# Shaping a helical minibinder against a YtxH domain protein

The target is a YtxH domain-containing protein from Cytophagales, and the sequence used here may represent a single domain of it. Its binding site is almost entirely helical, with leucine, isoleucine, valine and alanine side chains interspersed among many charged residues.

Target sequence: MSNDTKGQVEGILAELGKKIDQLIVEAKGASKEVRDDVEVKIQELKKKKEKLEDDFNEYKEKNGDKWHDAKSHLMVALSELKKAVESVFRDDKKEEAE

Starting minibinder, 94 residues: SEEEEEEEKKEKIYEFALNSIDKSNLSEESKEYLRNAARAFVESPLGPEIVADFIEIPLLIIAEANAFKSGINSKKFKELIEEILDDLKKLVAA

Folding the sequences together gives this model.
């Protein structure tokens, strides 16, 4: 894991933080019950993004032989989450400009 | 041992996620996608802290999103979640 990889991770974490902040703003428009629960979860994600770089680097250093397997599982999980998002919002509304 | 403790923590995270999904008012299609995601996170060799960060928080946000319909711009909320997931994929690929 070179400095090039570290720089990429730092950049990705910065963009992630910006989007999490935008998501918090959007969540504040929800009803009080939903807002309180979801905002707590989004704030936890925001706090933990600062740790993610260190945790990934530490994992990669200690478990380099497992990293390809870990990547494969994470990519599957994130793809399934994206499908879930599409499914949730498809039932709600399909008004698209596209 | 440490490995046994880590597996126990991941099992608790998985059980929590499944229970939250089951209690949600999402369609069965949406629940199945969320269950698949939870399984993939837990089956990974990642430690429980990383799994919890990636599985519990975004998964629960998605499960609650359906209730946002009347109070938020659902299109923008969807776009932001999708962009966050894309950024997480980039982090994993880096």
């Amino acid at each position: 894991m070179s400095n090039d990889t570290k720089g990429q991770v730092e950049g990705i974490l910065a963009e992630l933080g910006k989007k999490i902040d935008q998501l918090i703003v959007e969540a504040k428009g929800a009803s009080k019950e939903v807002r309180d629960d979801v905002e707590v979860k989004i704030q936890e994600l925001k706090k933990k993004k600062e740790k993610l770089e260190d945790d990934f680097n530490e994992y990669k250093e200690k478990n380099g032989d497992k990293w390809h397997d870990a990547k494969s599982h994470l990519m599957v999980a994130l793809s399934e989450l994206k499908k879930a998002v599409e499914s949730v919002f498809r039932d709600d509304k399909k008004e698209e400009a596209e | 041992s440490e490995e046994e403790e880590e597996e126990e923590k991941k099992e608790k995270i998985y059980e929590f996620a499944l229970n939250s999904i089951d209690k949600s008012n999402l369609s069965e299609e949406s629940k199945e996608y969320l269950r698949n995601a939870a399984r993939a996170f837990v089956e990974s060799p990642l430690g429980p802290e990383i799994v919890a960060d990636f599985i519990e928080i975004p998964l629960l946000i998605i499960a609650e999103a359906n209730a946002f319909k009347s109070g938020i711009n659902s299109k923008k909320f969807k776009e932001l979640i999708e962009e966050i997931l894309d950024d997480l994929k980039k982090l994993v690929a880096a």

Each mutant is made from the working design, the best binder so far, and compared with it. Every gain, loss or lack of change described here is a computational estimate, and the structures are likewise modelled rather than measured. Mutations always refer to the binder, and target residues are identified as such.

## The Pro45 loop and surrounding helices

The first mutant is Pro45→Tyr/Leu60→Asp/Glu83→Trp. Pro45, in the loop between binder helices 2 and 3, rests against target Lys66, Asp69 and Ala70 and makes a backbone hydrogen bond to target Tyr59. Leu60 in helix 3 grazes target Lys41, and Glu83 in helix 4 touches target Lys19.

The mutant ranks worse. The binder shifts, and although Asp60 meets target Lys48 and Trp83 covers target Glu15, Leu16 and Lys19, Tyr45 only brushes target Tyr59. Losing the proline's fit may contribute, but the three effects cannot be separated.

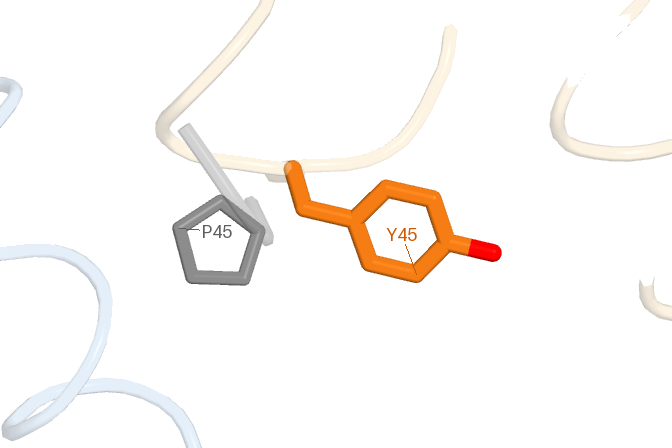
Pro45→Tyr, with the old binder overlaid on the new pose and the old side chain gray, the new orange; target residues, blue in close-ups, are too distant to appear here. In every panel, a dashed line is a polar contact in that particular model; the discussion ignores those that don't recur across predictions.

Glu29→Thr/Pro45→Gln/Leu60→Glu changes the same proline and leucine, together with a helix 2 glutamate that forms a salt bridge with target Arg90. Predicted binding is greatly reduced. Glu60 reaches target Leu45, but the salt bridge disappears, and Gln45 keeps only the backbone hydrogen bond. Both proline replacements give up loop packing, which suggests a shared cause without proving one.

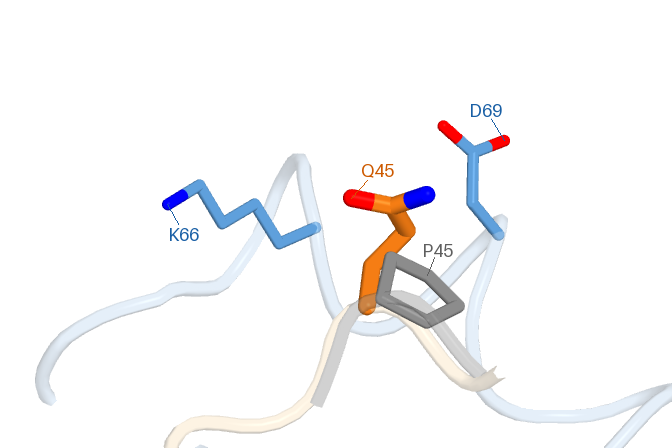
Pro45→Gln in overlay, beside target Lys66 and Asp69.

## Contacts along helices 2, 3 and 4

Leu88→Trp enlarges a helix 4 side chain lying against target Leu16 and Leu78. The mutation is predicted to be neutral. Tryptophan retains both partners and adds target Leu45, so there appears to be room for a large ring but little reward for it.

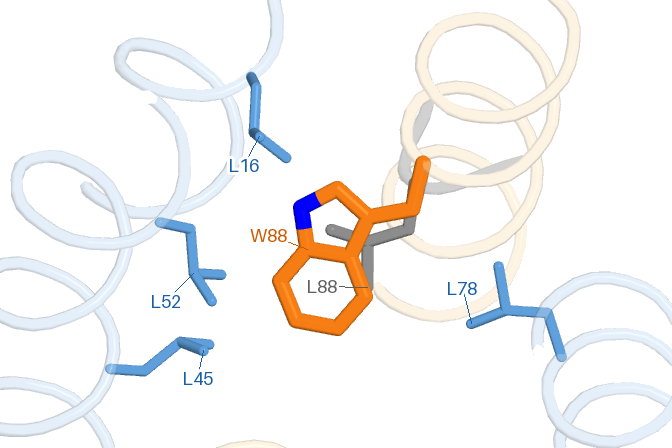
Leu88→Trp among target Leu16, Leu45, Leu52 and Leu78.

In helix 2, Leu34→Val shortens a residue that touches target Ala84. Predicted binding is essentially unchanged. Valine scarcely reaches the alanine, and binder Leu26 loses contact with target Val88, implying that neither contact contributes much.

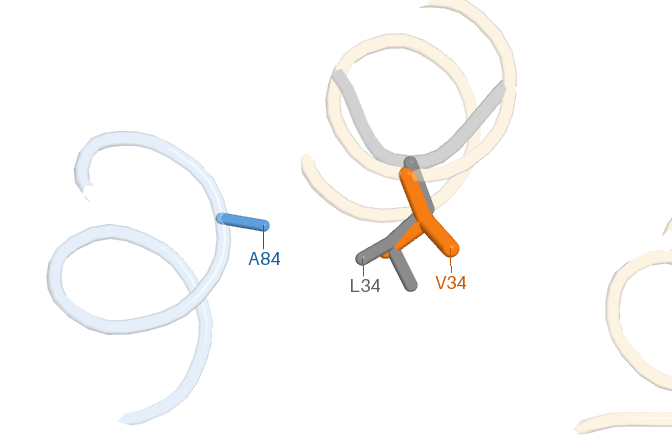
Leu34→Val in overlay, next to target Ala84.

Ile57→Trp/Asp87→Tyr/Val92→Phe introduces three aromatic rings. Ile57 in helix 3 lightly touches target Leu45; in helix 4, Asp87 forms a salt bridge with target Lys19, and Val92 meets target Lys71, Leu74 and Met75.

This mutant ranks level with the working design. Trp57 makes little contact, Tyr87 lies against target Ile12, Glu15 and Lys19, and Phe92 meets target Phe56, Leu74 and Leu78. Binder Glu83 takes over the salt bridge, so old interactions may simply have been traded for comparable ones.

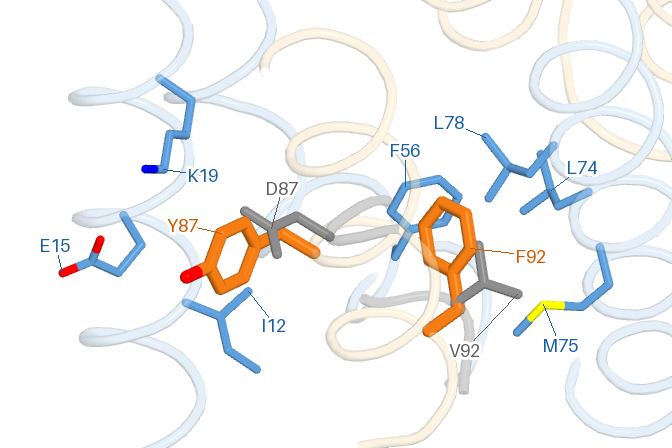
Val92→Phe and Asp87→Tyr with target Ile12, Glu15, Lys19, Phe56, Leu74, Met75 and Leu78.

Tyr33→Asp/Leu80→Gly/Leu85→Arg spans helices 2 and 4. Tyr33 covers target Lys83, Ala84 and Ser87, Leu80 touches target Gln22 and Leu23, and Leu85 sits against target Leu81 and Lys82.

The combination is predicted to be strongly deleterious. No reliable bound arrangement emerges, so new contacts cannot be assigned. Any of the mutations could be responsible: two put charges in place of packing side chains, and glycine tends to destabilize helices.

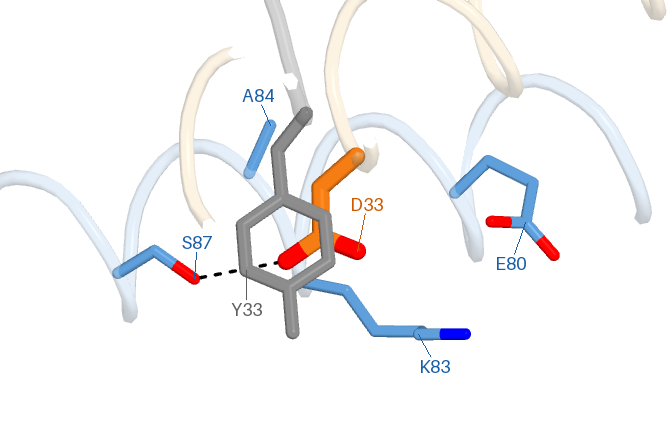
Tyr33→Asp with target Glu80, Lys83, Ala84 and Ser87.

In Ser30→Tyr/Asp53→Asn/Ile61→Met, the original helix 2 serine hydrogen-bonds to target Ser87. In helix 3, Asp53 lies near the similarly charged target Asp55, while Ile61 has no consistent partner.

The predicted effect is neutral. Tyr30 exchanges its hydrogen bond for packing against target Ala84 and Val88, Asn53 hydrogen-bonds to target Asp55, and Met61 reaches target Leu81 and Val85. These contacts look favorable and do not explain the lack of gain.

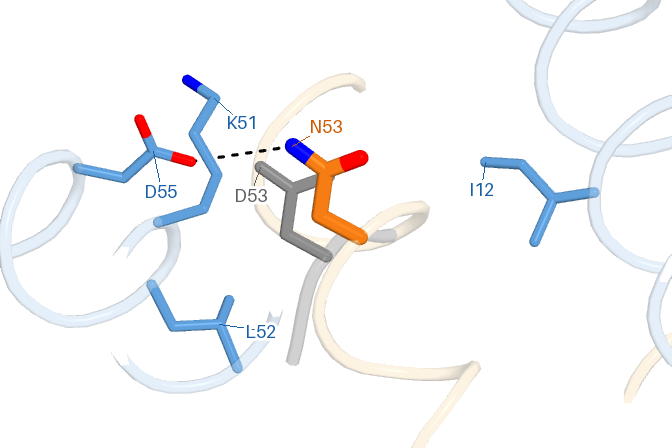
Asp53→Asn in overlay, with target Ile12, Lys51, Leu52 and Asp55.

Tyr33→Glu alters only the ring that covers target Lys83, Ala84 and Ser87. The mutant ranks far worse, and the binder can no longer be placed with confidence. Loss of the tyrosine's fit is a likely cause, perhaps compounded by repulsion from target Glu80. The earlier Tyr33→Asp mutation may therefore have been damaging in its own right.

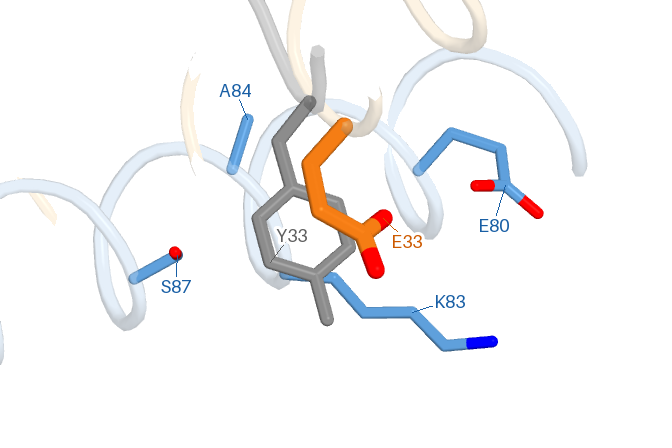
Tyr33→Glu beside target Glu80, Lys83, Ala84 and Ser87.

Phe41→Ile, still made on the starting sequence, replaces a helix 2 ring that contacts target Leu74, Ala77 and Leu81. Predicted binding is greatly improved, and this mutant becomes the working design.

Ile41 keeps only target Leu74, but binder Phe54 now reaches target Ala77, Leu78 and Leu81. The smaller side chain probably frees space for helix 3 to settle against this hydrophobic patch. A residue can thus lose contacts of its own while allowing a neighbor to fit better.

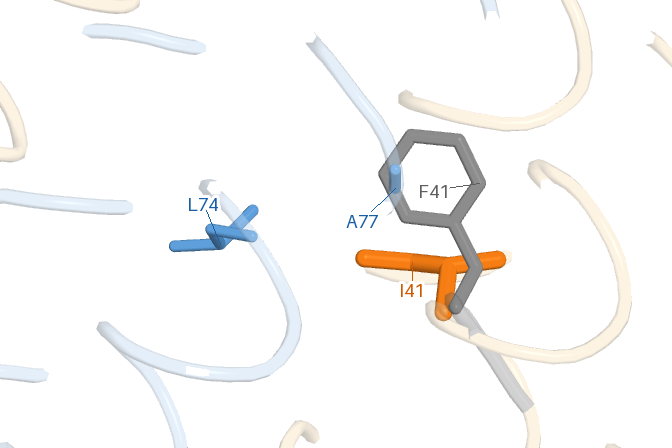
Phe41→Ile in overlay, with target Leu74 and Ala77.

Glu82→Leu removes a charge from a helix 4 position touching target Val85. The ranking stays about the same. Leucine keeps that contact, while binder Ile13 and Phe16 in helix 1 gain target Leu13 and Gly17, and binder Glu56 pairs with target Lys19. These additions bring no clear benefit, and the mutation is not retained at this step.

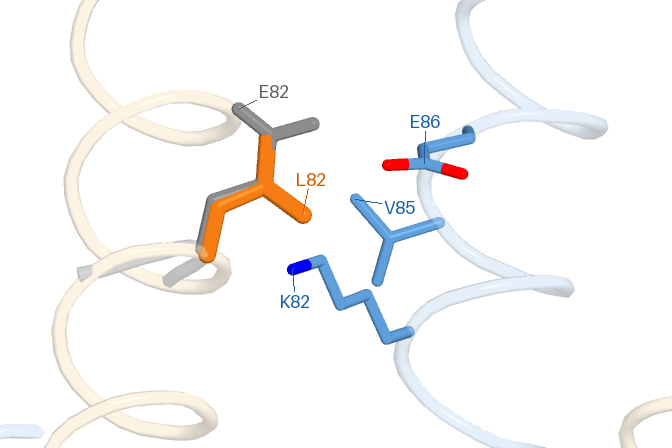
Glu82→Leu in overlay, near target Lys82, Val85 and Glu86.

Pro58→Ala/Glu82→Leu/Ala94→Gln combines that substitution beside target Val85 with two others. Pro58 in helix 3 contacts target Leu81, and the terminal Ala94 grazes target Lys60 and Lys71. The set is predicted to be beneficial, and all three mutations join Phe41→Ile in the working design.

Ala58 retains target Leu81, Leu82 now meets target Lys82, and Gln94 adds a slight contact with target Trp67. Because Glu82→Leu alone is neutral, the gain probably involves the other mutations or their combination. Replacing proline could regularize helix 3, but no mutant isolates that effect.

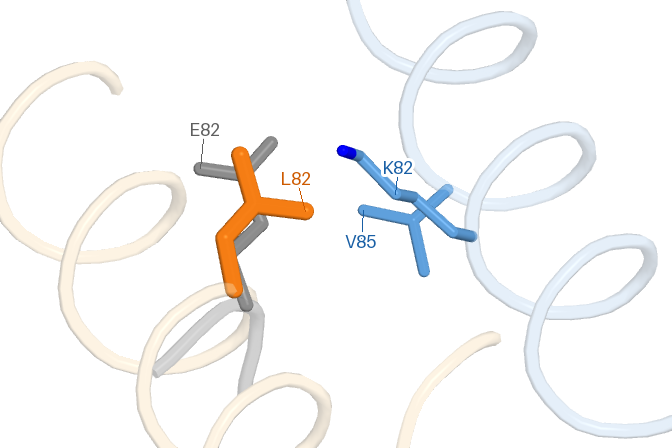
Glu82→Leu in overlay, with target Lys82 and Val85.

## Charged contacts and the binder's C terminus

Asp87→Leu alters a helix 4 residue that, in the current working design, forms a salt bridge with target Lys49. Predicted binding is reduced. The binder shifts, Leu87 lies against target Ile12, Glu15 and Leu16, and binder Phe54 loses target Leu52.

The charge pair may help hold this arrangement in place. That would fit the earlier tolerance of Asp87→Tyr, made when the aspartate's partner was target Lys19 and another acid could take over.

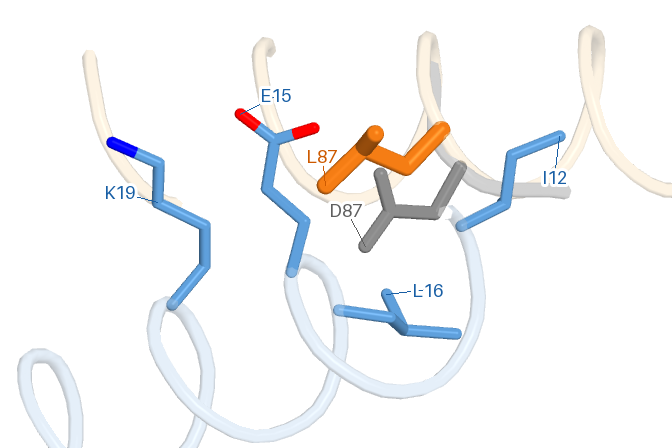
Asp87→Leu in overlay, with target Ile12, Glu15, Leu16 and Lys19.

Ala40→Ser/Glu64→Leu/Leu80→Ile involves helices 2, 3 and 4. Ala40 sits against target Val76 and Ala77, Glu64 forms a salt bridge with target Lys41, and Leu80 now touches target Ile42.

The mutant ranks worse. In a shifted pose, Ser40 hydrogen-bonds to the backbone of target His73, Leu64 meets target Val38, Lys41 and Ile42, and Ile80 moves to the area around target Leu23. The lost salt bridge, or reduced packing by binder Ala37, may outweigh the new contacts.

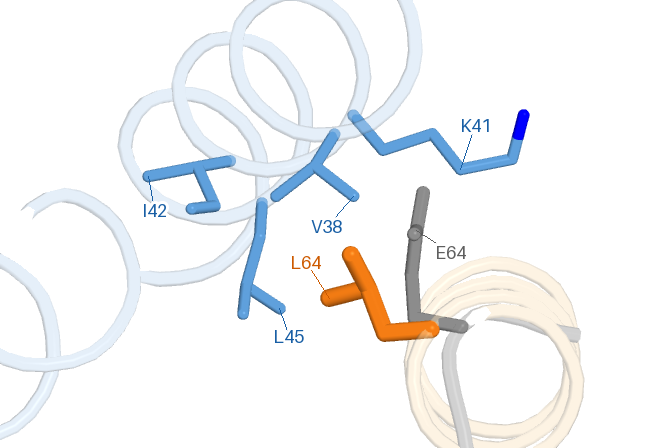
Glu64→Leu in overlay, among target Val38, Lys41, Ile42 and Leu45.

Gln94→Ile changes the terminal residue, which only skims target Lys60, Trp67 and Lys71. It is predicted to be deleterious. Isoleucine still brushes both lysines, but binder Ala93 loses its backbone hydrogen bond to target Lys71. A branched hydrophobic side chain may suit the geometry of this chain end less well.

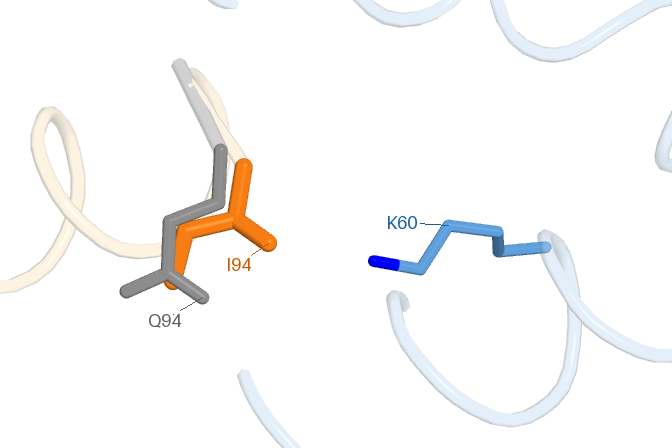
Gln94→Ile near target Lys60.

## Aromatic contacts and neighboring helix positions

Phe68→Ile removes a helix 3 ring that contacts target Val34, Arg35, Val38 and Lys41. Predicted binding is effectively unchanged. Isoleucine retains only target Arg35, whose hydrogen bond with binder Asn73 gives way to one with the backbone of binder Ala67. The ring apparently contributes less than its broad contact suggests.

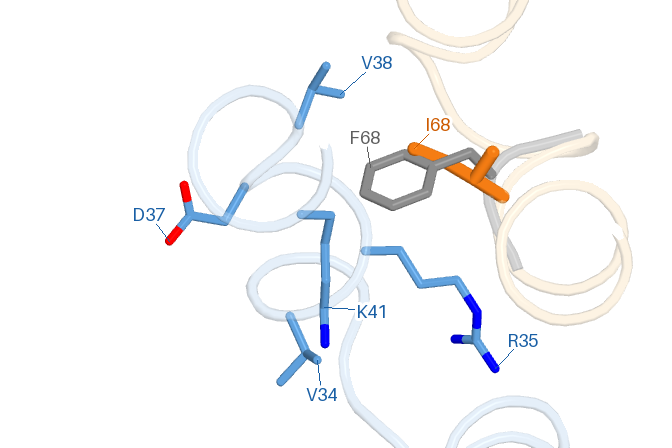
Phe68→Ile with target Val34, Arg35, Asp37, Val38 and Lys41.

Tyr33→Trp/Leu80→Met/Asp87→Leu revisits the tyrosine over target Lys83, Ala84 and Ser87, the leucine on target Ile42, and the aspartate paired with target Lys49. This mutant ranks far worse.

The binder again shifts. Trp33 gains target Glu80 but loses target Ser87, Met80 meets target Gln22, Leu23 and Glu26, and Leu87 touches target Glu15 and Leu16. Asp87→Leu is unfavorable alone and probably explains part of the decline. Disturbing the tyrosine's fit may add to it, although Met80 could also contribute.

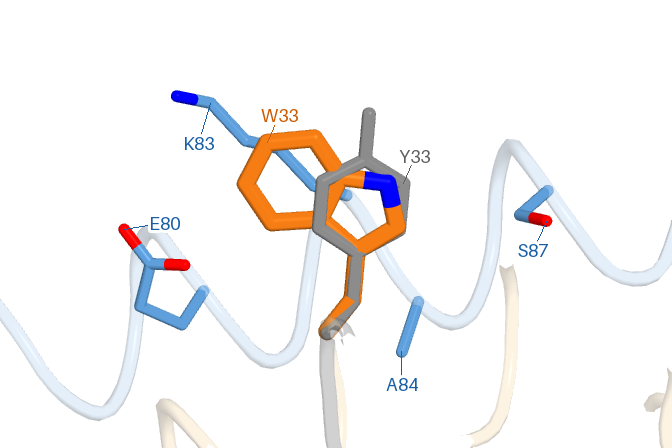
Tyr33→Trp in overlay, beside target Glu80, Lys83, Ala84 and Ser87.

Glu56→Asp shortens a helix 3 acid that rests on target Leu16 and Lys48 and forms salt bridges with target Lys19 and Lys48. The mutation is predicted to be neutral. Aspartate preserves all of these except the bridge to target Lys19, which therefore seems dispensable.

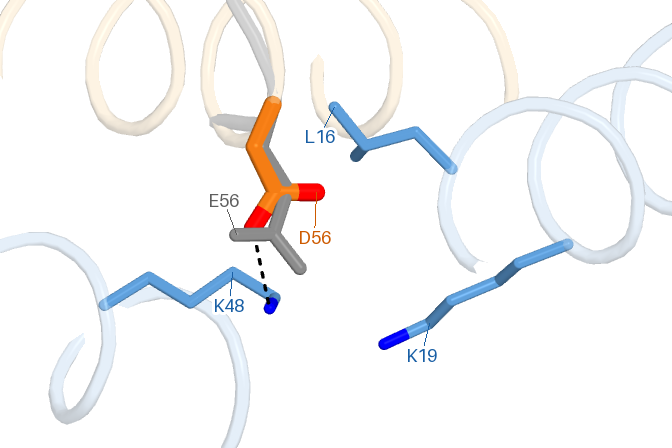
Glu56→Asp with target Leu16, Lys19 and Lys48.

Ser27→Ala/Ala37→Met/Leu85→Tyr replaces a loop serine hydrogen-bonded to target Asp91, a helix 2 alanine against target Ala77, Glu80 and Leu81, and a helix 4 leucine against target Leu81 and Lys82.

The mutant ranks about the same and is not adopted. Ala27 loses the hydrogen bond, Met37 retains target Ala77, and Tyr85 meets target Leu78 and Lys82. The larger side chains appear to be accommodated, though opposing effects could cancel.

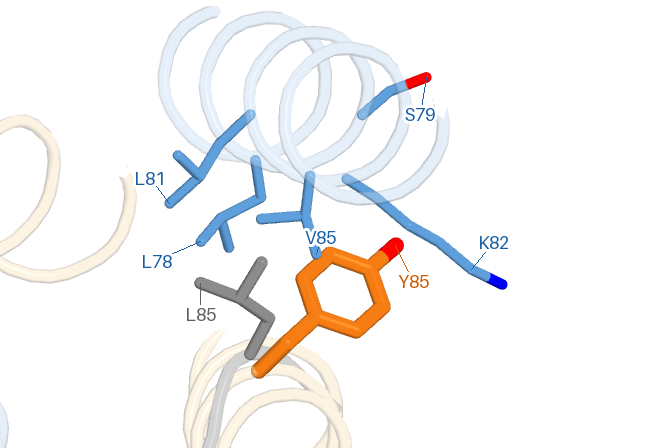
Leu85→Tyr among target Leu78, Ser79, Leu81, Lys82 and Val85.

## The interface as a whole

The best design carries Phe41→Ile/Pro58→Ala/Glu82→Leu/Ala94→Gln. It ranks far better than the starting binder, and its interface is predicted with confidence.

Final sequence: SEEEEEEEKKEKIYEFALNSIDKSNLSEESKEYLRNAARAIVESPLGPEIVADFIEIALLIIAEANAFKSGINSKKFKELILEILDDLKKLVAQ

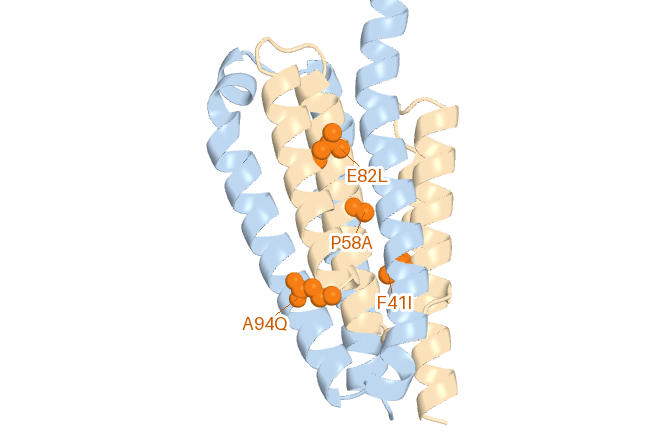
The final complex, with the target pale blue, the binder pale orange and side chains that differ from the start shown as orange spheres.

The predictions favor a binder that fits closely against the hydrophobic patch formed by target Leu74, Ala77, Leu78 and Leu81. The clearest preference is for isoleucine over phenylalanine at binder position 41, with Phe54 packing alongside. They also favor tyrosine at position 33, over target Lys83, Ala84 and Ser87, and aspartate at position 87, opposite target Lys49. Ala58, Leu82 and Gln94 are supported as a set, with glutamine preferred to isoleucine at the terminus. Support for keeping proline at 45 and an acid at 64 is weaker, because it comes only from combined mutations.

The changes to avoid, by these predictions, are an acid at position 33 and the exchange of the position 87 salt bridge for leucine packing. Extra bulk at binder position 88 brings no expected gain, while positions 34, 56 and 68 tolerate smaller side chains of similar polarity. Overall, the models favor well-fitted hydrophobic side chains and a few well-placed charges over simply adding contact.